# Shaping a minibinder for a DUF2693 domain-containing protein

The target is a DUF2693 domain-containing protein from Bacteroidaceae; the sequence used may be just one domain of it. Its binding site spreads across several strands and the adjoining helices and loops, mixing hydrophobic and charged side chains.

Target sequence: MKKQTLGHQPNHVTKEERVENLWKKLIRQETDLSDETIAWMTRRILQLTDYMAYGCALIAYRKQNGEFYMARGTLVYYEAHFHRKYDIEHIRNHVVYWDIEQQGWRTFQIENFLEWKPVVN

The starting binder, with 74 residues: SAEERRRLRQEFIDEKQALRDQPGLLGPAERAAIDELIELFRSAPEAEEPPDPDREYARAYLRSLGLDPDAIAQ

All structures and binding effects here are computational predictions, with no experimental measurements behind them. Each step mutates the working design, meaning the best binder so far, and is judged against it. Mutations are always in the binder.

## 1. Ile72Met

Q: What does Ile72Met do in the binder's C-terminal loop?

A: It is predicted to impair binding. Isoleucine rests against target His81, whereas methionine only grazes it, suggesting that the branched side chain fits better than the flexible one. Ile72 stays.

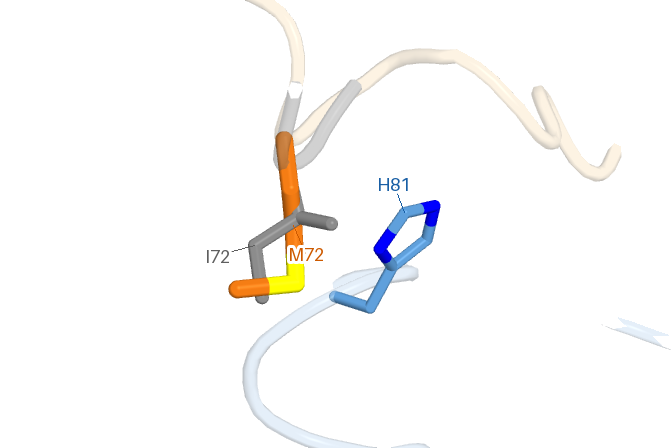
Ile72Met beside target His81, with the old side chain gray, the new one orange and the target blue. Here and below, any dashes link polar atoms that lie close in one sampled model; the text counts only contacts that most of the models share.

## 2. Leu65His

Q: How does Leu65His, in helix 3, fare?

A: The modelled interaction gets weaker. Histidine preserves the contact and backbone hydrogen bond with target His90 but loses target Ile91, which probably prefers a nonpolar neighbour. Leu65 is retained.

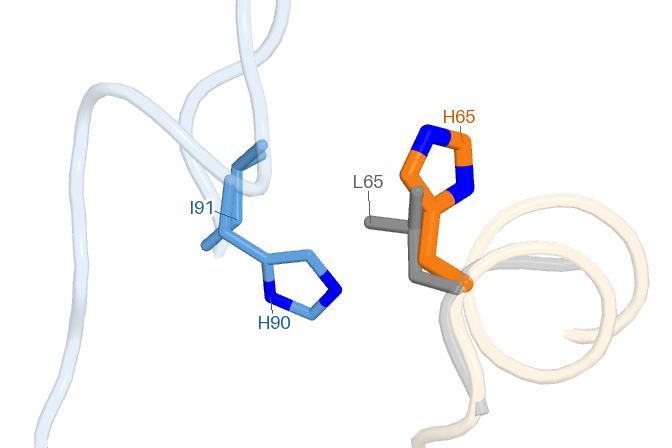
Leu65His with target His90 and Ile91.

## 3. Phe12Leu/Leu37His

Q: What follows from Phe12Leu/Leu37His, in helices 1 and 2?

A: The pair is expected to reduce affinity sharply and is dropped. Binder Phe12 spans target Leu58, Ala60, Met70, Glu115, Trp116 and Lys117; leucine reaches only Glu115 and Lys117. Binder His37 gives up target Met41 but hydrogen-bonds to the target backbone at Phe113 and Leu114. Uncovering the hydrophobic patch is a plausible cause, though this step cannot separate the mutations.

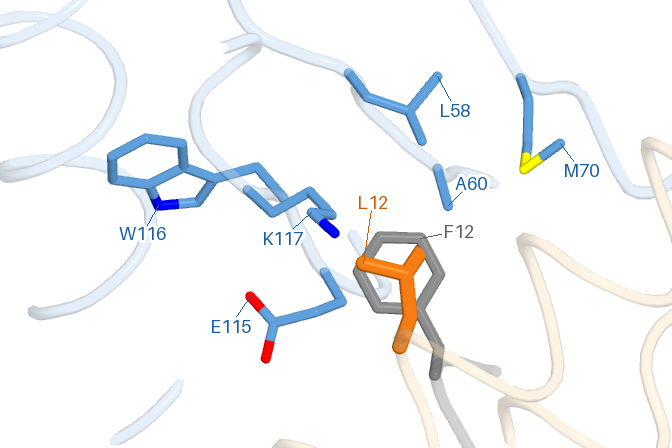
Phe12Leu with target Leu58, Ala60, Met70, Glu115, Trp116 and Lys117.

## 4. Asp52Asn

Q: What happens when Asp52Asn removes a charge from the loop before helix 3?

A: It is predicted to improve binding and joins the working design. Aspartate forms a salt bridge with target Arg106; asparagine loses it and merely brushes target Lys63, Tyr69 and Gln102. These contacts do not explain the gain.

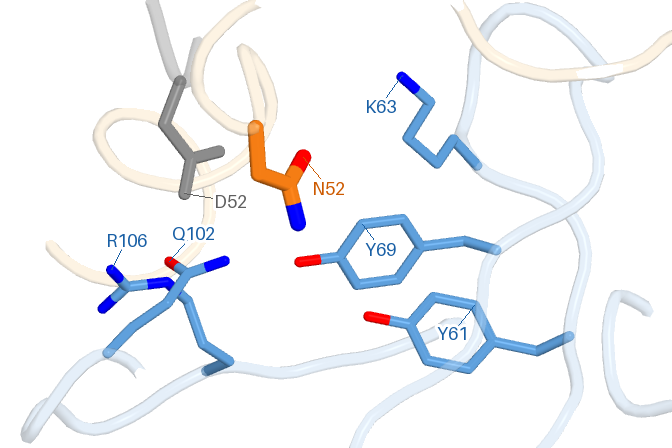
Asp52Asn with target Lys63, Tyr69, Gln102 and Arg106.

## 5. Ile34Ala/Ala47Pro

Q: How does Ile34Ala/Ala47Pro, in helix 2 and the following loop, affect the complex?

A: The pair is predicted to stabilize the complex, and both mutations are carried forward. Binder Ala34 keeps isoleucine's contact with target Trp40, which binder Ala33 now meets too. Binder Pro47 retains target Glu67 and adds Phe68. A smaller side chain may let the helix settle closer, and proline may stiffen the loop, but neither mutation can be credited alone.

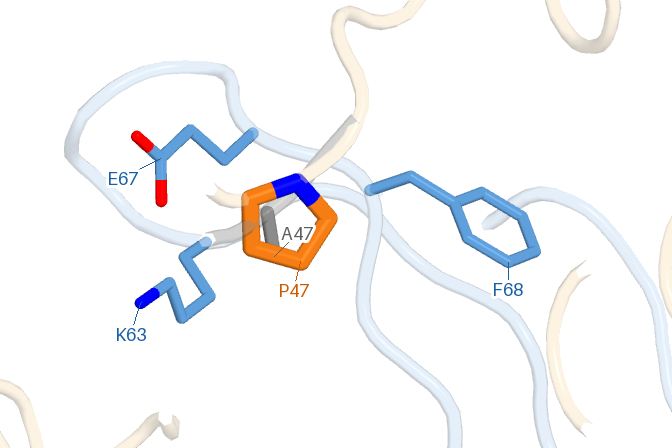
Ala47Pro with target Lys63, Glu67 and Phe68.

## 6. Arg55Asp

Q: What does the charge reversal Arg55Asp do in helix 3?

A: Predicted binding is about the same, so Arg55 stays. Aspartate turns a like-charge encounter with target Arg106 into a salt bridge, and binder Leu62 gains contact with target Thr107. The contacts leave the lack of benefit unexplained.

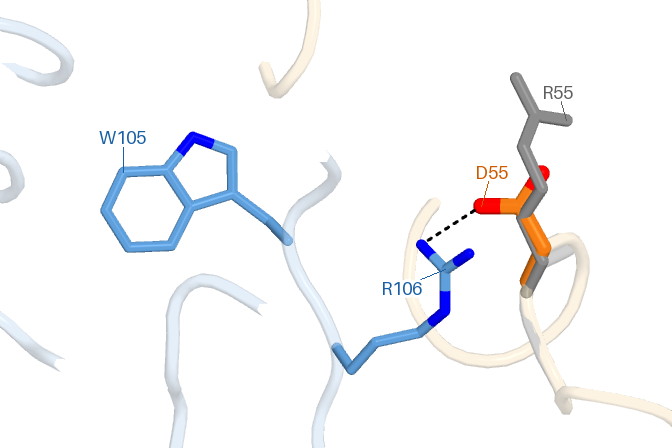
Arg55Asp with target Trp105 and Arg106.

## 7. Pro45Thr/Asp54Tyr

Q: What comes of Pro45Thr/Asp54Tyr, in the central loop and helix 3?

A: The variant is much less likely to bind, by the model, and is set aside. Binder Thr45 keeps the backbone hydrogen bond to target Phe68 and adds bonding to Gly66. Binder Tyr54 touches target Tyr61 as well as Lys63, but lacks aspartate's charge. Helix 3 also loses side-chain contacts with target Gln64 and His90. Either mutation could be responsible.

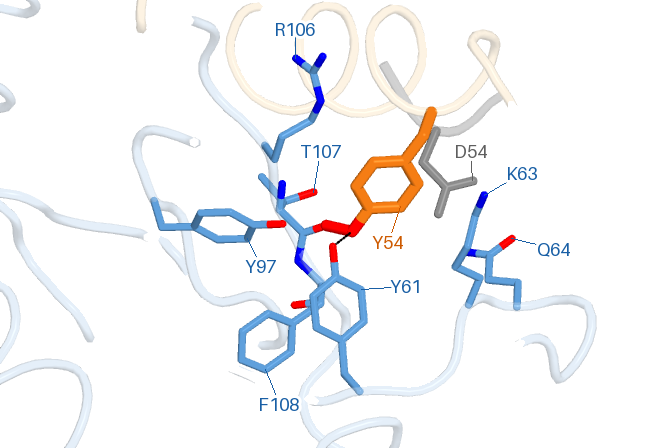
Asp54Tyr among target residues including Tyr61, Lys63, Gln64 and Arg106.

## 8. Glu11Asp/Ala33Glu

Q: How does Glu11Asp/Ala33Glu, in helices 1 and 2, turn out?

A: It is predicted to destabilize the complex greatly, and neither mutation is kept. The shorter binder Asp11 loses the salt bridge to target Lys117. Binder Glu33 retains target Trp40 but leaves target Glu36 and Thr37, while binder Leu19 and Ala34 come away from Trp40. Lost reach and an acid placed near target Glu36 may both contribute.

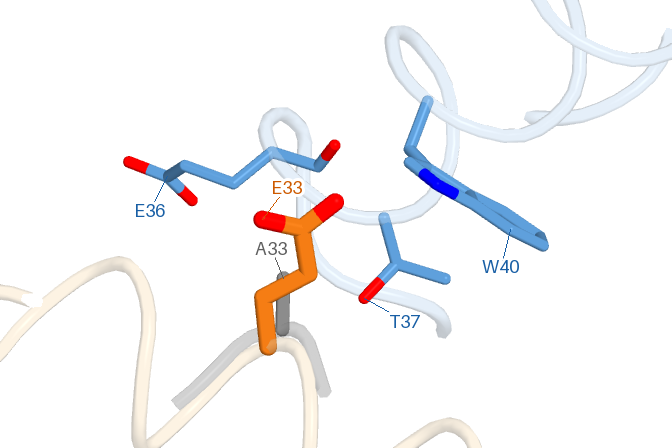
Ala33Glu with target Glu36, Thr37 and Trp40.

## 9. Ala34Gly

Q: What is the effect of Ala34Gly in helix 2?

A: It is expected to reduce affinity, so Ala34 remains. Glycine loses the contact with target Trp40, as do binder Leu19 and Ala33. Both isoleucine and alanine reach that ring, suggesting that some side chain is needed; glycine may also loosen the helix.

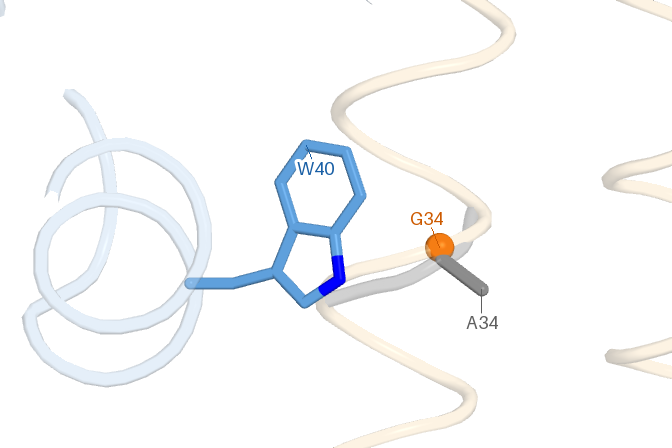
Ala34Gly beside target Trp40.

## 10. Ala33Trp

Q: How does the design respond to Ala33Trp, also in helix 2?

A: The modelled interaction weakens, and Ala33 stays. Tryptophan exchanges target Glu36 for Leu33 while keeping Thr37 and Trp40. New contacts appear elsewhere, but binder Leu19 and Ala34 lose target Trp40. As with glutamate here, a larger side chain may crowd its neighbours off that ring.

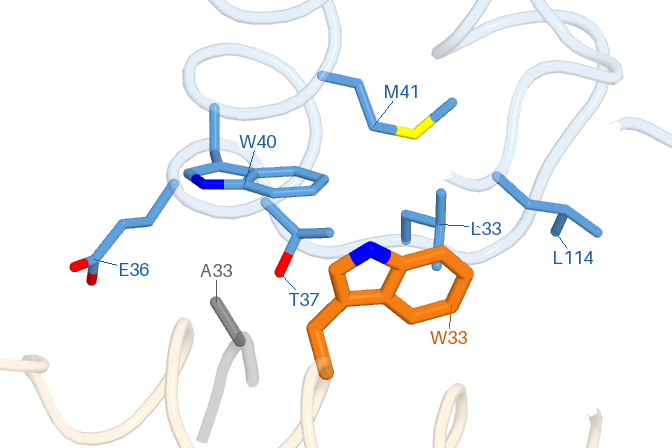
Ala33Trp among target residues including Leu33, Glu36, Thr37 and Trp40.

## 11. Asp54Tyr

Q: What does Asp54Tyr do on its own?

A: It is predicted to impair binding severely and is discarded. In a shifted pose, tyrosine meets target Gln102 and Gly104 instead of Lys63. Binder Arg55 loses target Arg106, and binder Ala58 loses target Thr107. This mutation could therefore account for step 7 by itself. Both results suggest that a small acid suits the space beside target Lys63 better than a bulky ring.

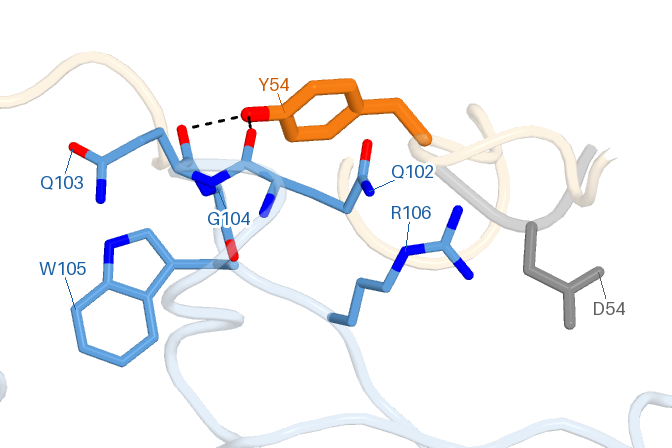
Asp54Tyr with target Gln102 through Arg106, the old binder laid onto the new pose.

## 12. Arg9Glu/Phe12Arg

Q: What happens with Arg9Glu/Phe12Arg in helix 1?

A: By the model, this variant is far less likely to bind, and it is dropped. In the working design, Arg9 lies against target Phe68 and binder Phe12 covers the patch around target Leu58 and Met70. The variant cannot be placed reliably, so its contacts are unknown. Burying a charge in that patch is probably costly, though Arg9Glu may contribute.

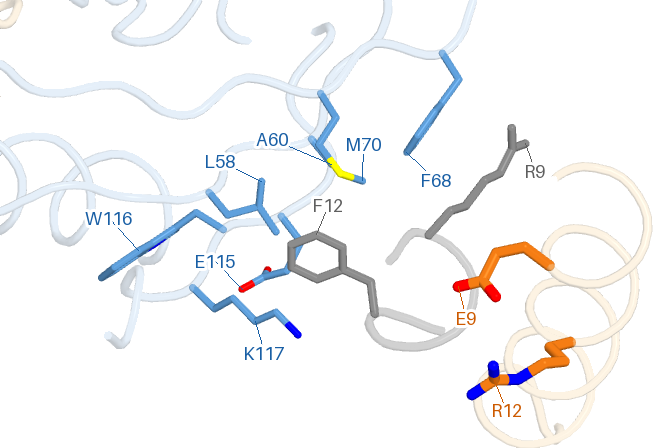
Arg9Glu/Phe12Arg laid onto the earlier design's pose, near target Leu58, Phe68, Met70 and Trp116.

## 13. Phe12Gln

Q: How does the single mutation Phe12Gln fare?

A: It is expected to reduce affinity greatly, so Phe12 stays. Again, no dependable binding arrangement emerges. This step isolates the position: polar glutamine apparently cannot replace the ring over target Leu58, Ala60 and Met70. A need for a broad nonpolar side chain also fits the leucine and arginine variants.

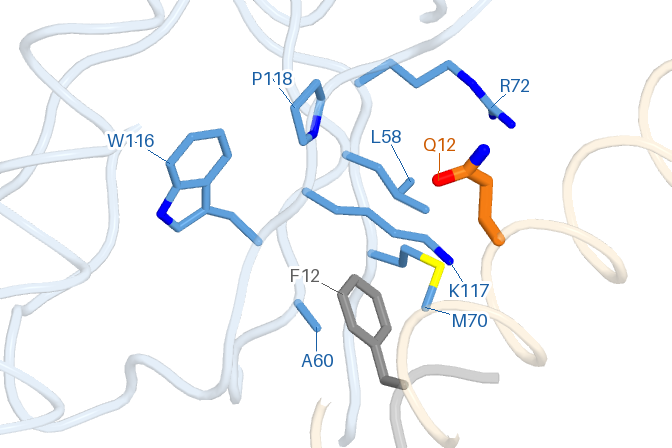
Phe12Gln laid onto the earlier design's pose, near target Leu58, Ala60, Met70 and Trp116.

## 14. Leu37Gln

Q: What does Leu37Gln change in helix 2?

A: Expected affinity is essentially unchanged, and the working design keeps Leu37. Glutamine loses target Met41 but stays against Thr37 and Trp40, adding a hydrogen bond to Thr37. That bond may help offset the losses, which include the salt bridge from binder Lys16 to target Glu115.

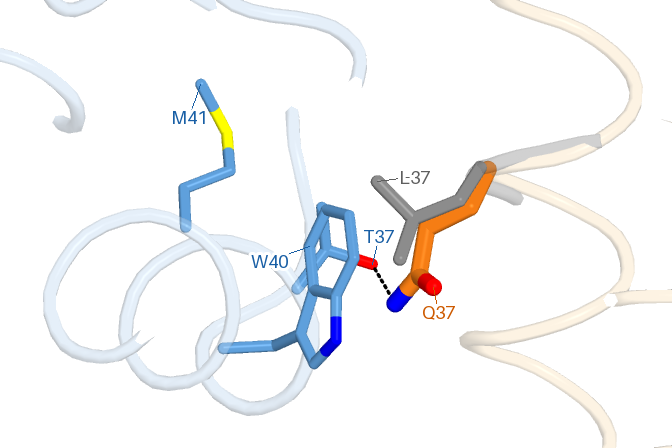
Leu37Gln with target Thr37, Trp40 and Met41.

## 15. Tyr57Glu

Q: What results from Tyr57Glu in helix 3?

A: The modelled interaction is about as strong as before, and Tyr57 is retained. Tyrosine touches target Gln64 and His94 and hydrogen-bonds to the latter; glutamate only skims Gln64. The ring's contacts seem to add little overall.

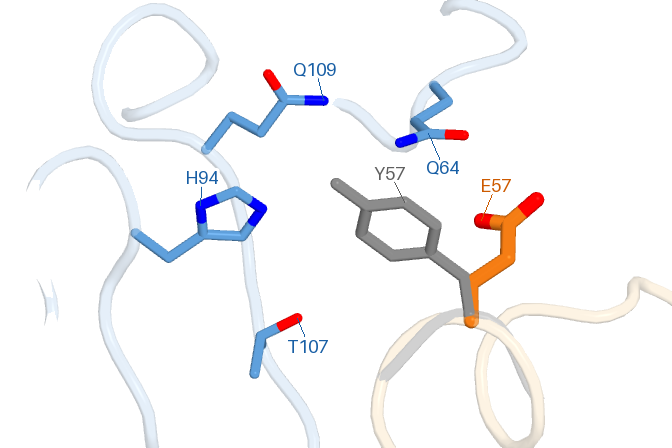
Tyr57Glu with target Gln64, His94, Thr107 and Gln109.

## 16. Leu37His/Leu65Thr

Q: How does Leu37His/Leu65Thr, in helices 2 and 3, perform?

A: The pair is predicted to destabilize the complex substantially and is not adopted. Binder His37 keeps target Trp40 and bonds to the Leu114 backbone, but leaves Thr37 and Met41. Binder Thr65 loses leucine's hold on target His90 and Ile91. Salt bridges from binder Glu11 and Lys16 also vanish. The loss at position 65 echoes step 2, but neither mutation is isolated.

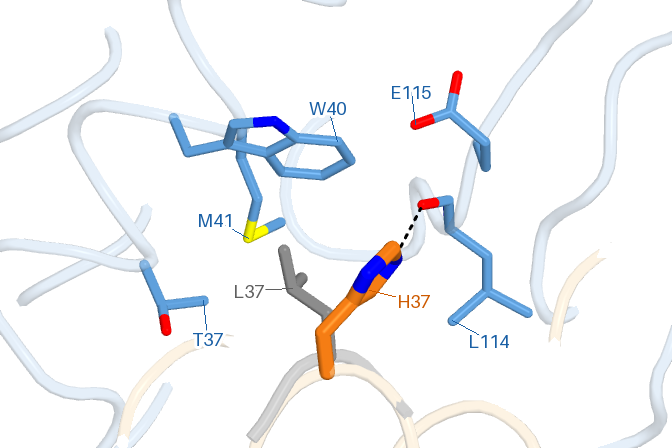
Leu37His with target Thr37, Trp40, Met41, Leu114 and Glu115.

## 17. Ala58Ser

Q: What happens when Ala58Ser adds a hydroxyl to helix 3?

A: Binding becomes less likely, by the model, so Ala58 stays. Serine trades alanine's fit against target Arg106 and Thr107 for a hydrogen bond to the Trp105 backbone. Binder Leu65 and Leu67 also lose packing against target His90, suggesting that the hydroxyl shifts how the helix sits.

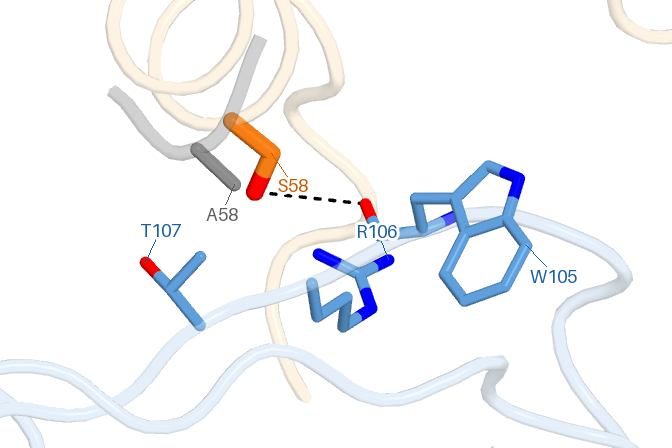
Ala58Ser with target Trp105, Arg106 and Thr107.

## 18. Leu62Tyr

Q: What is the effect of Leu62Tyr in helix 3?

A: It is predicted to impair binding, and Leu62 is kept. Leucine nestles among target Phe82, Val96 and Trp105, whereas tyrosine makes no lasting contact with the target. Its longer, polar-tipped side chain probably does not fit this hydrophobic cluster.

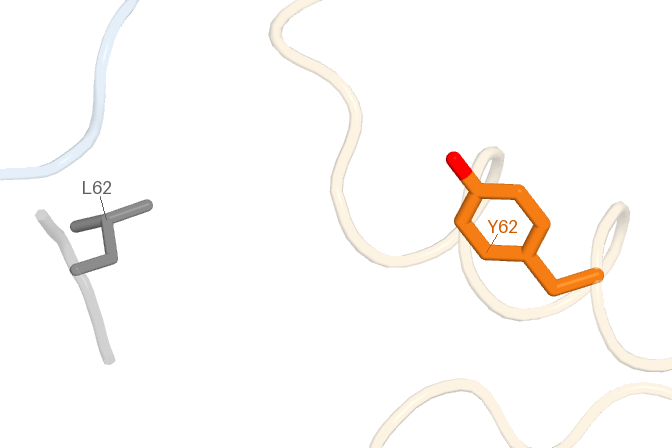
Leu62Tyr with the old binder laid onto the new pose and no target residue close enough to draw.

## The resulting design

The best design overall is Ile34Ala/Ala47Pro/Asp52Asn, from steps 4 and 5. It is predicted to bind better than the start, and its interface is modelled with confidence.

Final sequence: SAEERRRLRQEFIDEKQALRDQPGLLGPAERAAADELIELFRSAPEPEEPPNPDREYARAYLRSLGLDPDAIAQ

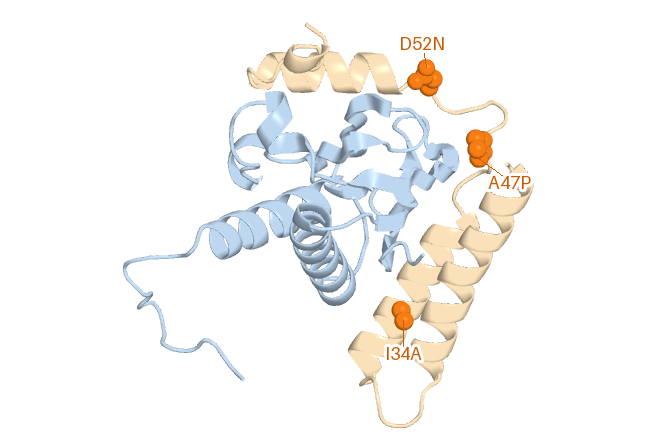
The whole final complex, with the target pale blue, the binder pale orange and side chains that differ from the start as orange spheres.

## What this target wants from a binder

The predictions most clearly favor a broad aromatic side chain at binder position 12, over target Leu58, Ala60, Met70 and Trp116, and aspartate rather than a bulky ring at binder position 54, beside target Lys63. Glutamate at binder position 11 reaches target Lys117, although its value is not tested alone.

Around target Trp40, they favor alanine at binder positions 33 and 34, while position 37 accepts leucine or glutamine. In helix 3, they favor nonpolar side chains of matching size: binder Ala58 against target Arg106 and Thr107, binder Leu62 among target Phe82, Val96 and Trp105, and binder Leu65 against target His90 and Ile91. In the binder's loops, they favor Asn52, Ile72 and, together with Ala34, Pro47.

The changes to avoid, by these predictions, are replacing binder Phe12, adding bulk at positions 33, 54 or 62, putting glycine at 34, and making 58 or 65 polar. An added salt bridge or hydrogen bond does not reliably improve predicted binding, especially when it costs a close nonpolar fit.